A designed four-helix minibinder against a Knr4/Smi1-like domain protein

The target was a Knr4/Smi1-like domain-containing protein from Bacillales, and the sequence used may be a single domain of it. The binder was a minibinder of 91 residues. Every structure and every change in binding described here was computed; none was measured.

Target sequence: MDRKEYIKNVFEAYYARYNQVTEEGFCRWMRPDVPDDMKVADIDEEWSRWKLIPSIVSQEDVAALEEEFGLNFPEWYKAFISTYHHYFDVIPEQGIDEPFHRIKDMYNPLLCKLGYLPFSWDTEYGKIRCIDLQESLDEEKCGIYEIDHEILFEMDEENTERNELKESLIFLYPNFKTYFDHTFLGRA

Starting binder sequence: MTISEKLDEFRRNFYDEFGDELDEEQRERIERHQERFQEILRLAGDDPDELRRRLRRLMRRIRKAGPRADLADLYINAAGRLVQKGINALP

Modelled complex:
């Protein structure tokens, strides 16, 4: 099963579980700015039933994003950001109109210069998550790390070295695929 | 049936259906959020505006925890929706 088919099946299974429990299906509390195209129906002003929308993001779109970041993204991450549109807050949303908007907002010149791909920012708890793309040539060995955003923003962008940055990172997962499975499947 | 009673019934039915599939971390998350929903109902009484305000605040925090495709996430979001429906049925 290729990477996009795997991700497709995970999203579909996640949505389908709501049909087992609720009459309203996949109904979630939503931001007011989620566009009507993401919704099967508004139920009331704060709750909407979502639908799965296949991504129109192309390989060329992803390559342009890689060039903008100056990084070569893991294949699993590229598959994730190009399979479905969605509006989850703590994972980079893949919105219909500007699918990379949240990902571009996470760009950090210190992290990217040092070979870290920022991909998640929990602004409520102040945590930025990134992939250490220099840890290995094998993406299965490129770990997922977390840093307090206040600590990161206080660092000297011009003079901080990898060893200094690494002292502030907390290891979370051995690779992006493991992070994805834990996040969407609840696998240990 | 009150909103609180409907929420307790949902919890029982959910454990009857899925209880054997839950690990300890998932059970802890379900119970923690169940208590938070019940606290909203106790503190706000029958005041729909106070109920809506407190539910919005809690749902905002739940949304920021990130998506998971597990049974605890399903329970928590379905429970929040159940509470919202109960509030909407008040006069």
């Amino acid at each position: 099963m290729d990477r996009k088919e795997y991700i497709k099946n995970v999203f579909e299974a996640y949505y389908a579980r709501y049909n087992q429990v609720t009459e309203e299906g996949f109904c979630r509390w939503m931001r007011p700015d989620v566009p009507d195209d993401m919704k099967v129906a508004d139920i009331d002003e704060e709750w909407s039933r979502w639908k799965l929308i296949p991504s129109i993001v192309s390989q060329e779109d992803v390559a342009a994003l890689e060039e903008e970041f100056g990084l070569n993204f893991p294949e699993w991450y590229k598959a994730f950001i190009s399979t479905y549109h969605h509006y989850f807050d703590v994972i980079p949303e893949q919105g219909i109109d500007e699918p990379f908007h949240r990902i571009k907002d996470m760009y950090n010149p210190l992290l990217c210069k040092l070979g870290y791909l920022p991909f998640s920012w929990d602004t409520e708890y102040g945590k930025i998550r990134c992939i250490d793309l220099q840890e290995s040539l094998d993406e299965e060995k490129c770990g997922i790390y977390e840093i307090d955003h206040e600590i990161l923003f206080e660092m000297d962008e011009e003079n901080t070295e990898r060893n200094e940055l690494k002292e502030s990172l907390i290891f979370l997962y051995p690779n992006f695929k493991t992070y994805f499975d834990h996040t969407f499947l609840g696998r240990a | 049936m009150t909103i609180s009673e409907k929420l307790d019934e949902f919890r029982r039915n959910f454990y009857d259906e899925f209880g054997d599939e839950l690990d300890e971390e998932q059970r802890e998350r379900i119970e923690r959020h169940q208590e938070r929903f019940q606290e909203i109902l106790r503190l706000a009484g029958d005041d729909p505006d106070e109920l809506r305000r407190r539910l919005r605040r809690l749902m905002r925090r739940i949304r920021k925890a990130g998506p998971r495709a597990d049974l605890a996430d399903l329970y928590i979001n379905a429970a929040g929706r159940l509470v919202q429906k109960g509030i909407n049925a008040l006069p």

In its modelled pose, the starting design met the target through three of its four helices and the loop between the third and fourth. On helix 1, Phe10, Phe14 and Phe18 rested against the target's Val21. On helix 3, Met59 lay against the target's Trp29 and Trp47, Arg56 paired with the target's Glu45 and Glu46, and Arg63 paired with the target's Asp89. In the loop, Pro67 and Ala69 met the target's Phe88, Tyr14 and Phe184. On helix 4, Asp73 formed a salt bridge with the target's Arg28, Leu74 sat among Arg17, Tyr18 and Val21 of the target, and Arg81 bridged to its Glu24 and Asp44. Near the end of that helix, Gln84 hydrogen-bonded to the target's Trp47. Each variant below was compared with the baseline, the best design up to that point.

The first variant carried Lys85→Arg on helix 4. Lys85 made only slight contact with the target's Glu24, at the edge of the interface. The substitution is best thought of as neutral for predicted binding, and the baseline stayed as it was. Arg85 grazed the target's Glu23 as well as Glu24, but no firm salt bridge appeared. Exchanging one positively charged side chain for another probably changed little beside these acidic residues.

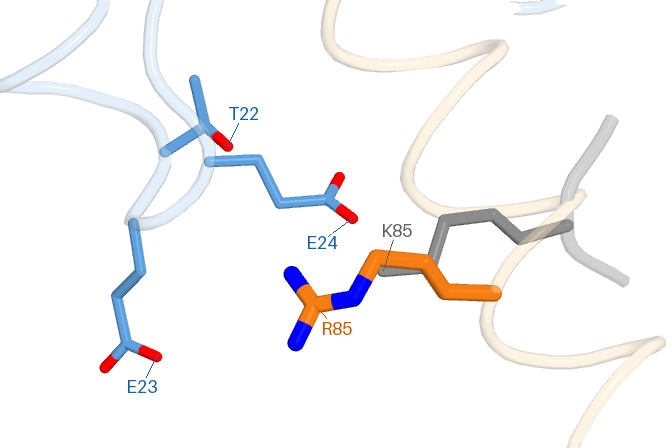
Close-up of Lys85→Arg, with the old side chain in gray, the new one in orange and the target's Thr22, Glu23 and Glu24 in blue. Here and below, any dashes link polar atoms that lie close in one sampled model; the text goes by what most predictions agree on, which may be fewer bonds.

The next variant carried Asp70→Glu, in the loop before helix 4. Asp70 lay close to the target's Tyr14, Phe184 and Gly186 without a strong contact to any of them. With Asp70→Glu in place, the binder was predicted to match the baseline, which was kept. The backbone of Glu70 hydrogen-bonded to the target's Tyr14 and to the backbone of its Thr183, while Arg56, some distance away, lost its packing against the target's Glu46. The new bonds came from the backbone and the acidic charge was retained, so the longer side chain itself probably contributed little.

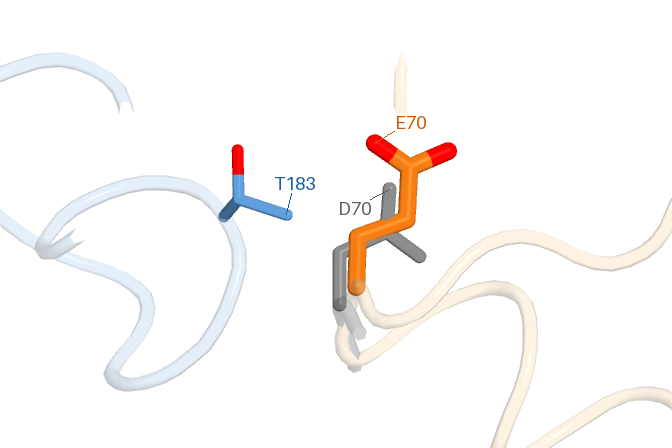
Close-up of Asp70→Glu near the target's Thr183, with the old binder laid onto the new pose.

Gln84→Ser followed, on helix 4. Gln84 both hydrogen-bonded to the target's Trp47 and lay against it. The substitution seemed not to matter for predicted binding, and Gln84 was retained in the baseline. Ser84 kept both kinds of contact with Trp47, although the salt bridge from Arg56 to the target's Glu45 was lost. A smaller polar side chain was apparently sufficient here.

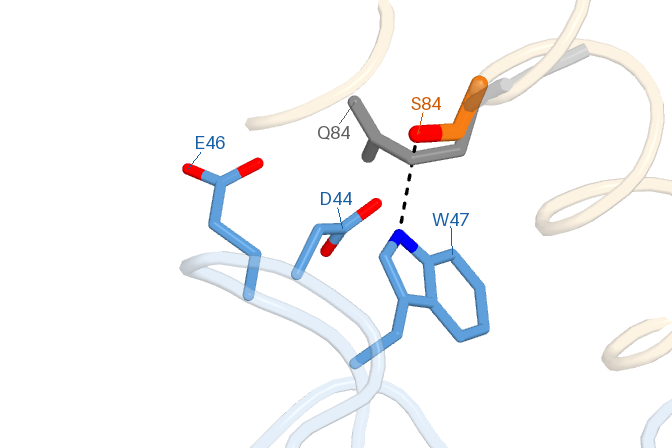
Close-up of Gln84→Ser, with the target's Asp44, Glu46 and Trp47.

Ala69→Pro was made in the loop between helices 3 and 4. Ala69 touched the target's Tyr14 and Phe184, and its backbone hydrogen-bonded to the backbones of Thr183 and Phe184. Predicted binding after the substitution was, tentatively, unchanged, and the baseline was not replaced. Pro69 reached more of the surface, meeting the target's Tyr14, Phe88, Ile91, Thr183 and Phe184, but the backbone hydrogen bonds were gone, as was the packing of Arg56 against Glu46. The wider nonpolar contact may have offset the lost hydrogen bonds.

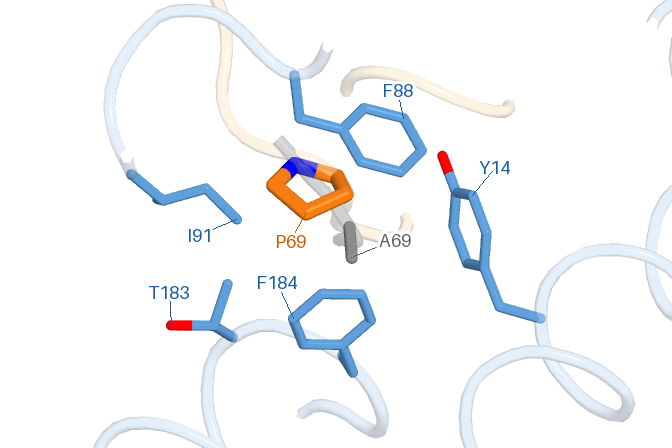
Close-up of Ala69→Pro among the target's Tyr14, Phe88, Ile91, Thr183 and Phe184, with the old binder laid onto the new pose.

The variant with Ala65→Gln changed a residue on helix 3 that came only marginally near the target's Val90. The binder was predicted to engage the target as tightly as the baseline did, and Ala65 stayed. Gln65 came near the target's Tyr125 as well as Val90, but made no definite contact with either. The longer polar side chain seems to have found no firm partner.

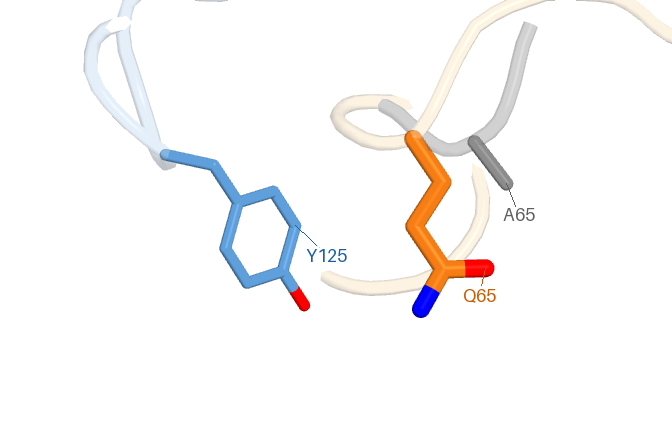
Close-up of Ala65→Gln beside the target's Tyr125.

Arg63→Glu reversed a charge on helix 3. Arg63 formed a salt bridge with the target's Asp89 and also lay against Trp29 and Arg31. Compared with the baseline, the predicted outcome was a plain gain, and Arg63→Glu was carried forward into a new baseline. Glu63 gave up the contact with Asp89 and formed a salt bridge with the target's Arg28, while still lying against Trp29 and Arg31. With two arginines of the target close by, a negative charge probably suited this spot better than a positive one.

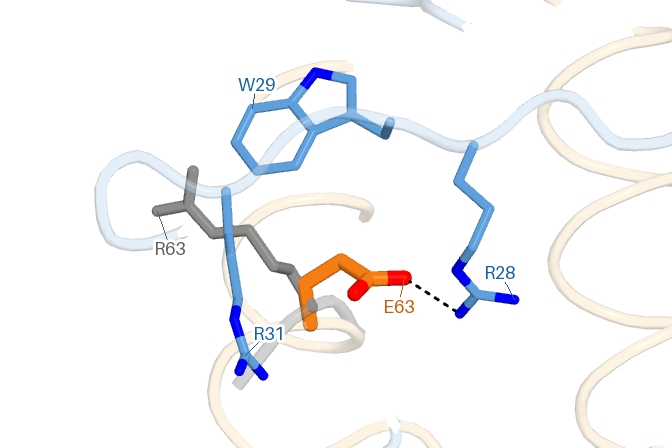
Close-up of Arg63→Glu, with the target's Arg28, Trp29 and Arg31 and the old binder laid onto the new pose.

Met59→Arg was then tried in the new baseline, one helical turn before Glu63. Met59 lay against both Trp29 and Trp47 of the target. The substitution is best thought of as a plain downgrade to predicted binding, and Met59 was kept. Arg59 still touched Trp29 but no longer Trp47, and two neighbouring contacts disappeared: the salt bridge from Glu63 to the target's Arg28 and the hydrogen bond from Gln84 to its Trp47. A charged side chain was probably a poorer match than methionine for the two tryptophans.

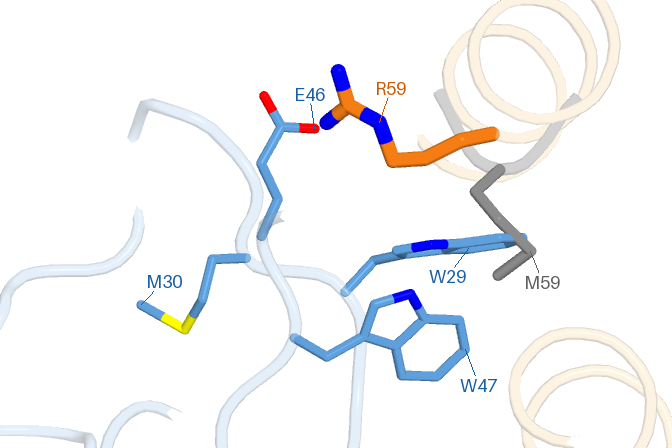
Close-up of Met59→Arg, with the target's Trp29, Met30, Glu46 and Trp47.

Gly80→Ala added a methyl group on helix 4, where Gly80 had only a light contact with the target's Trp47. With the substitution in place, the binder was predicted to match the baseline, which did not change. Ala80 rested more fully against Trp47, but Met59 lost its own packing there. One nonpolar contact may simply have replaced another.

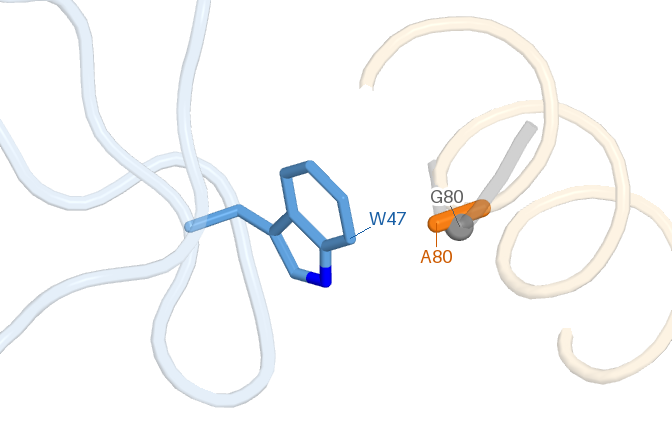
Close-up of Gly80→Ala at the target's Trp47.

Asp70→Ala returned to the loop position where glutamate had been tried. In the current baseline, the backbone of Asp70 hydrogen-bonded to the target's Tyr14, and the residue also rested against Thr183. The substitution seemed not to matter for predicted binding, and Asp70 remained. Ala70 lay against Tyr14, Phe184 and Leu185 of the target and formed a backbone-to-backbone hydrogen bond with Thr183. Pro67 gained contact with Ile91, whereas Ala69 lost contact with Phe184. Since neither glutamate nor alanine shifted the prediction, the side-chain charge at this position was probably of little consequence.

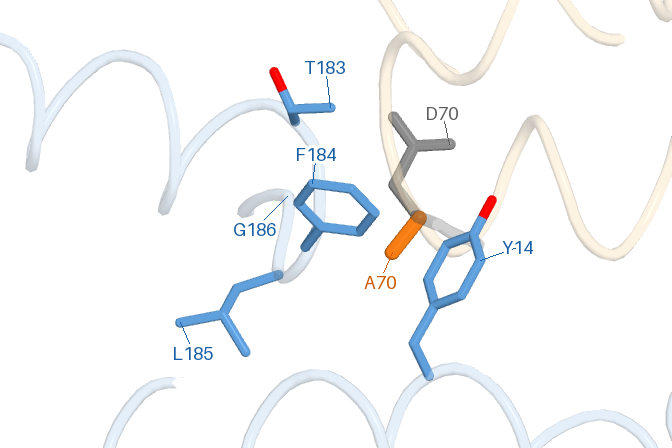
Close-up of Asp70→Ala, with the target's Tyr14, Thr183, Phe184, Leu185 and Gly186 and the old binder laid onto the new pose.

Leu71→Trp enlarged a residue at the start of helix 4 that lay against the target's Arg17. Predicted binding was, tentatively, unchanged, and Leu71 stayed in the baseline. Trp71 kept the contact with Arg17 and its side chain hydrogen-bonded to the backbone of the target's Leu185, but the salt bridge between the binder's Glu21 and Arg17 was lost. The gain and the loss may have cancelled.

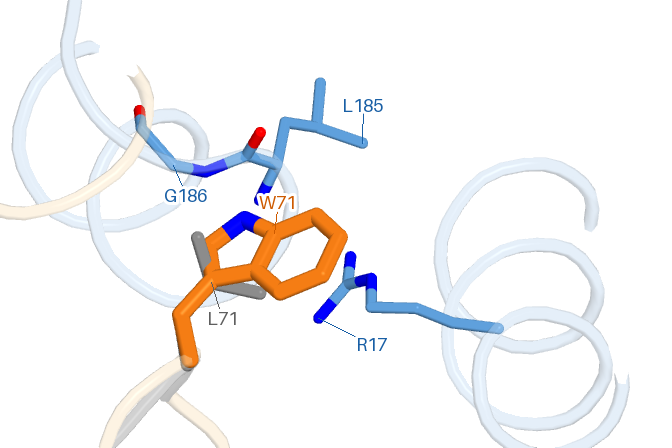
Close-up of Leu71→Trp, with the target's Arg17, Leu185 and Gly186.

Arg56→Phe replaced a charged residue on helix 3 with an aromatic one. Arg56 paired with the target's Glu46 and lay against it. The variant was predicted to engage the target as tightly as the baseline did, so Arg56 was retained. Phe56 kept contact with Glu46 and added contact with Trp29, but the salt bridge was gone. Aromatic contact may have made up for the lost charge pairing.

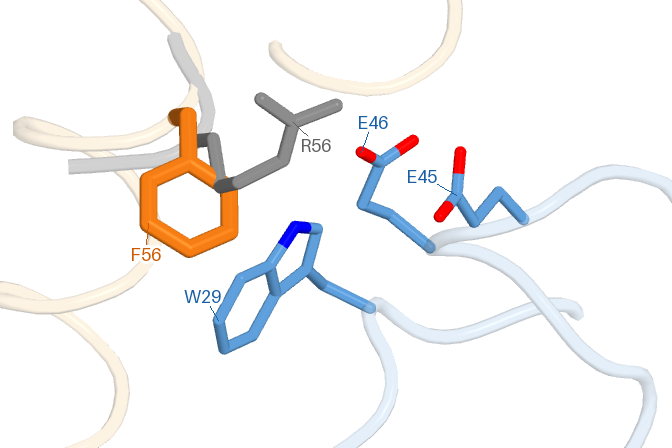
Close-up of Arg56→Phe, with the target's Trp29, Glu45 and Glu46.

Phe18→Asp made the opposite kind of exchange on helix 1, where Phe18 lay against the target's Arg17 and Val21. Set against the baseline, the predicted outcome was a wash, and Phe18 was kept. Asp18 formed a salt bridge with Arg17 but lost the packing against Val21, while Leu71 gained contact with the target's Gly186. The new charge pairing may have compensated for the lost nonpolar contact.

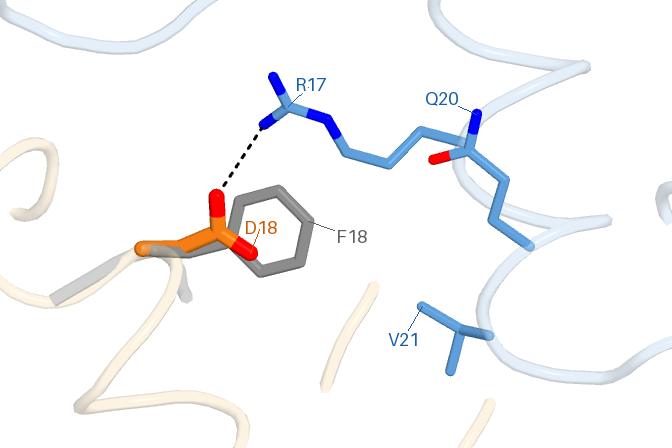
Close-up of Phe18→Asp, with the target's Arg17, Gln20 and Val21.

Asn77→Gln lengthened a polar side chain on helix 4. Asn77 hydrogen-bonded to the backbone of the target's Cys27 and lay against Arg28. The substitution was predicted to be neutral for binding, and the baseline stood. Gln77 hydrogen-bonded instead to the backbone of Trp29 and touched Tyr18 and Arg28. Ala69 gained a backbone hydrogen bond with Phe184, but Glu63 lost its salt bridge with Arg28. Both amides could hydrogen-bond here, which may be why the exchange made little difference.

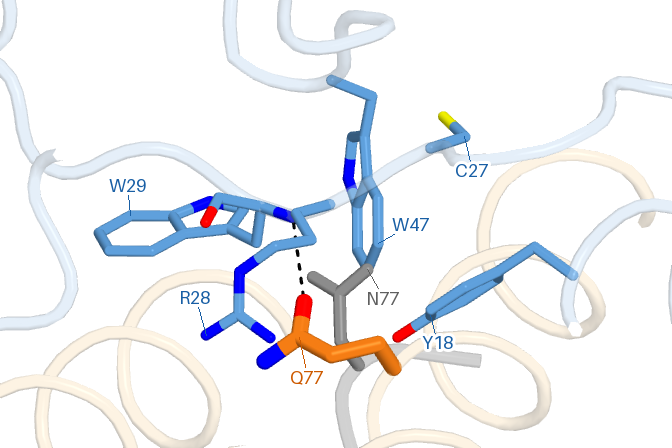
Close-up of Asn77→Gln, with the target's Tyr18, Cys27, Arg28, Trp29 and Trp47.

Glu21→Leu removed a charge near the end of helix 1. Glu21 formed a salt bridge with the target's Arg17 and lay against Gly186. With the substitution in place, the binder was predicted to outperform the baseline by a large margin, and Glu21→Leu was carried forward alongside Arg63→Glu. Leu21 kept the contact with Gly186 and formed a backbone-to-backbone hydrogen bond with Arg187, while the salt bridge was lost. A nonpolar side chain may suit this spot better, but the listed contacts do not fully explain so large a change.

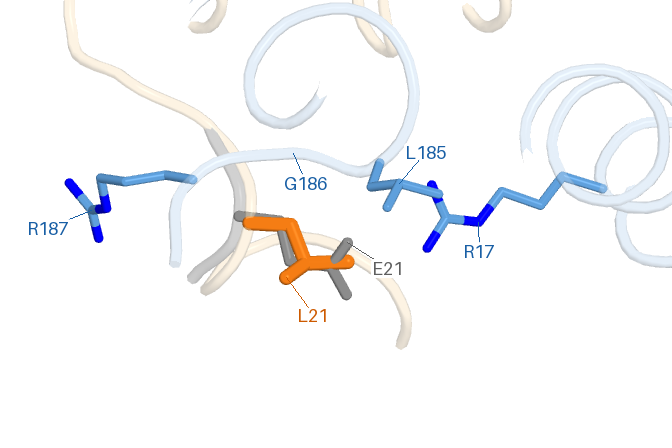
Close-up of Glu21→Leu, with the target's Arg17, Leu185, Gly186 and Arg187.

Ala69→Leu revisited the loop position where proline had been tried. Ala69 now lay against the target's Phe88, Ile91 and Phe184. The substitution seemed to hurt predicted binding severely, and Ala69 was kept. Leu69 touched Phe11, Tyr14, Phe88 and Phe184 of the target but lost Ile91. The number of contacts therefore does not explain the loss. Leucine's bulk may have fitted poorly, whereas the more compact proline had been tolerated in an earlier baseline.

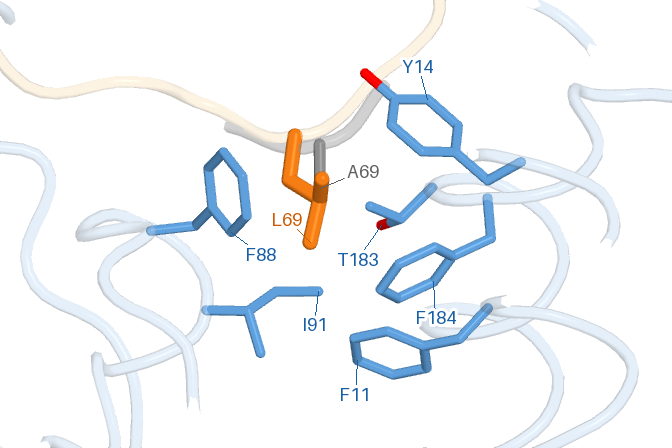
Close-up of Ala69→Leu, with the target's Phe11, Tyr14, Phe88, Ile91, Thr183 and Phe184.

The best design overall was therefore the starting binder with Arg63→Glu and Glu21→Leu, predicted to bind far better than the start.

Final binder sequence: MTISEKLDEFRRNFYDEFGDLLDEEQRERIERHQERFQEILRLAGDDPDELRRRLRRLMRRIEKAGPRADLADLYINAAGRLVQKGINALP

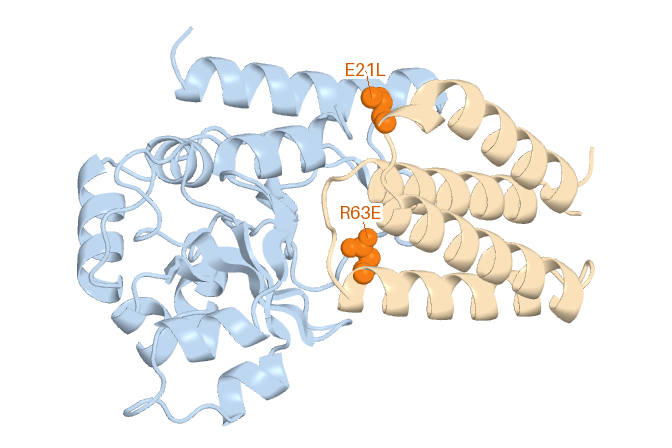
The whole final complex, with the target in pale blue, the binder in pale orange and the side chains that differ from the start shown as orange spheres.

Taken together, the predictions favored a binder that matched each part of this surface in character. Position 59 called for a nonpolar side chain against the target's Trp29 and Trp47; arginine there was unfavorable. Position 63, near Arg28 and Arg31, favored glutamate over arginine. Position 21, beside Gly186 and Arg187, favored leucine over glutamate, although the reason remained uncertain. Position 69, facing Phe88, Ile91 and Phe184, called for a compact residue: alanine served, proline was tolerated and leucine was strongly disfavored.

Other contacts in the final model were never tested by substitution. Asp73 paired with the target's Arg28, Arg81 with its acidic Glu24 and Asp44, and Leu74 lay among Tyr14, Arg17 and Tyr18. Their chemistry is sensible, and keeping them is a reasonable default rather than a demonstrated need. Positions 18, 56, 65, 70, 71, 77, 80, 84 and 85 accepted the substitutions tried without a clear predicted change, so they offer room for variation. The predictions advise against placing a positive charge between the tryptophans, putting a bulky side chain at position 69, or assuming that an added contact or salt bridge will by itself improve binding.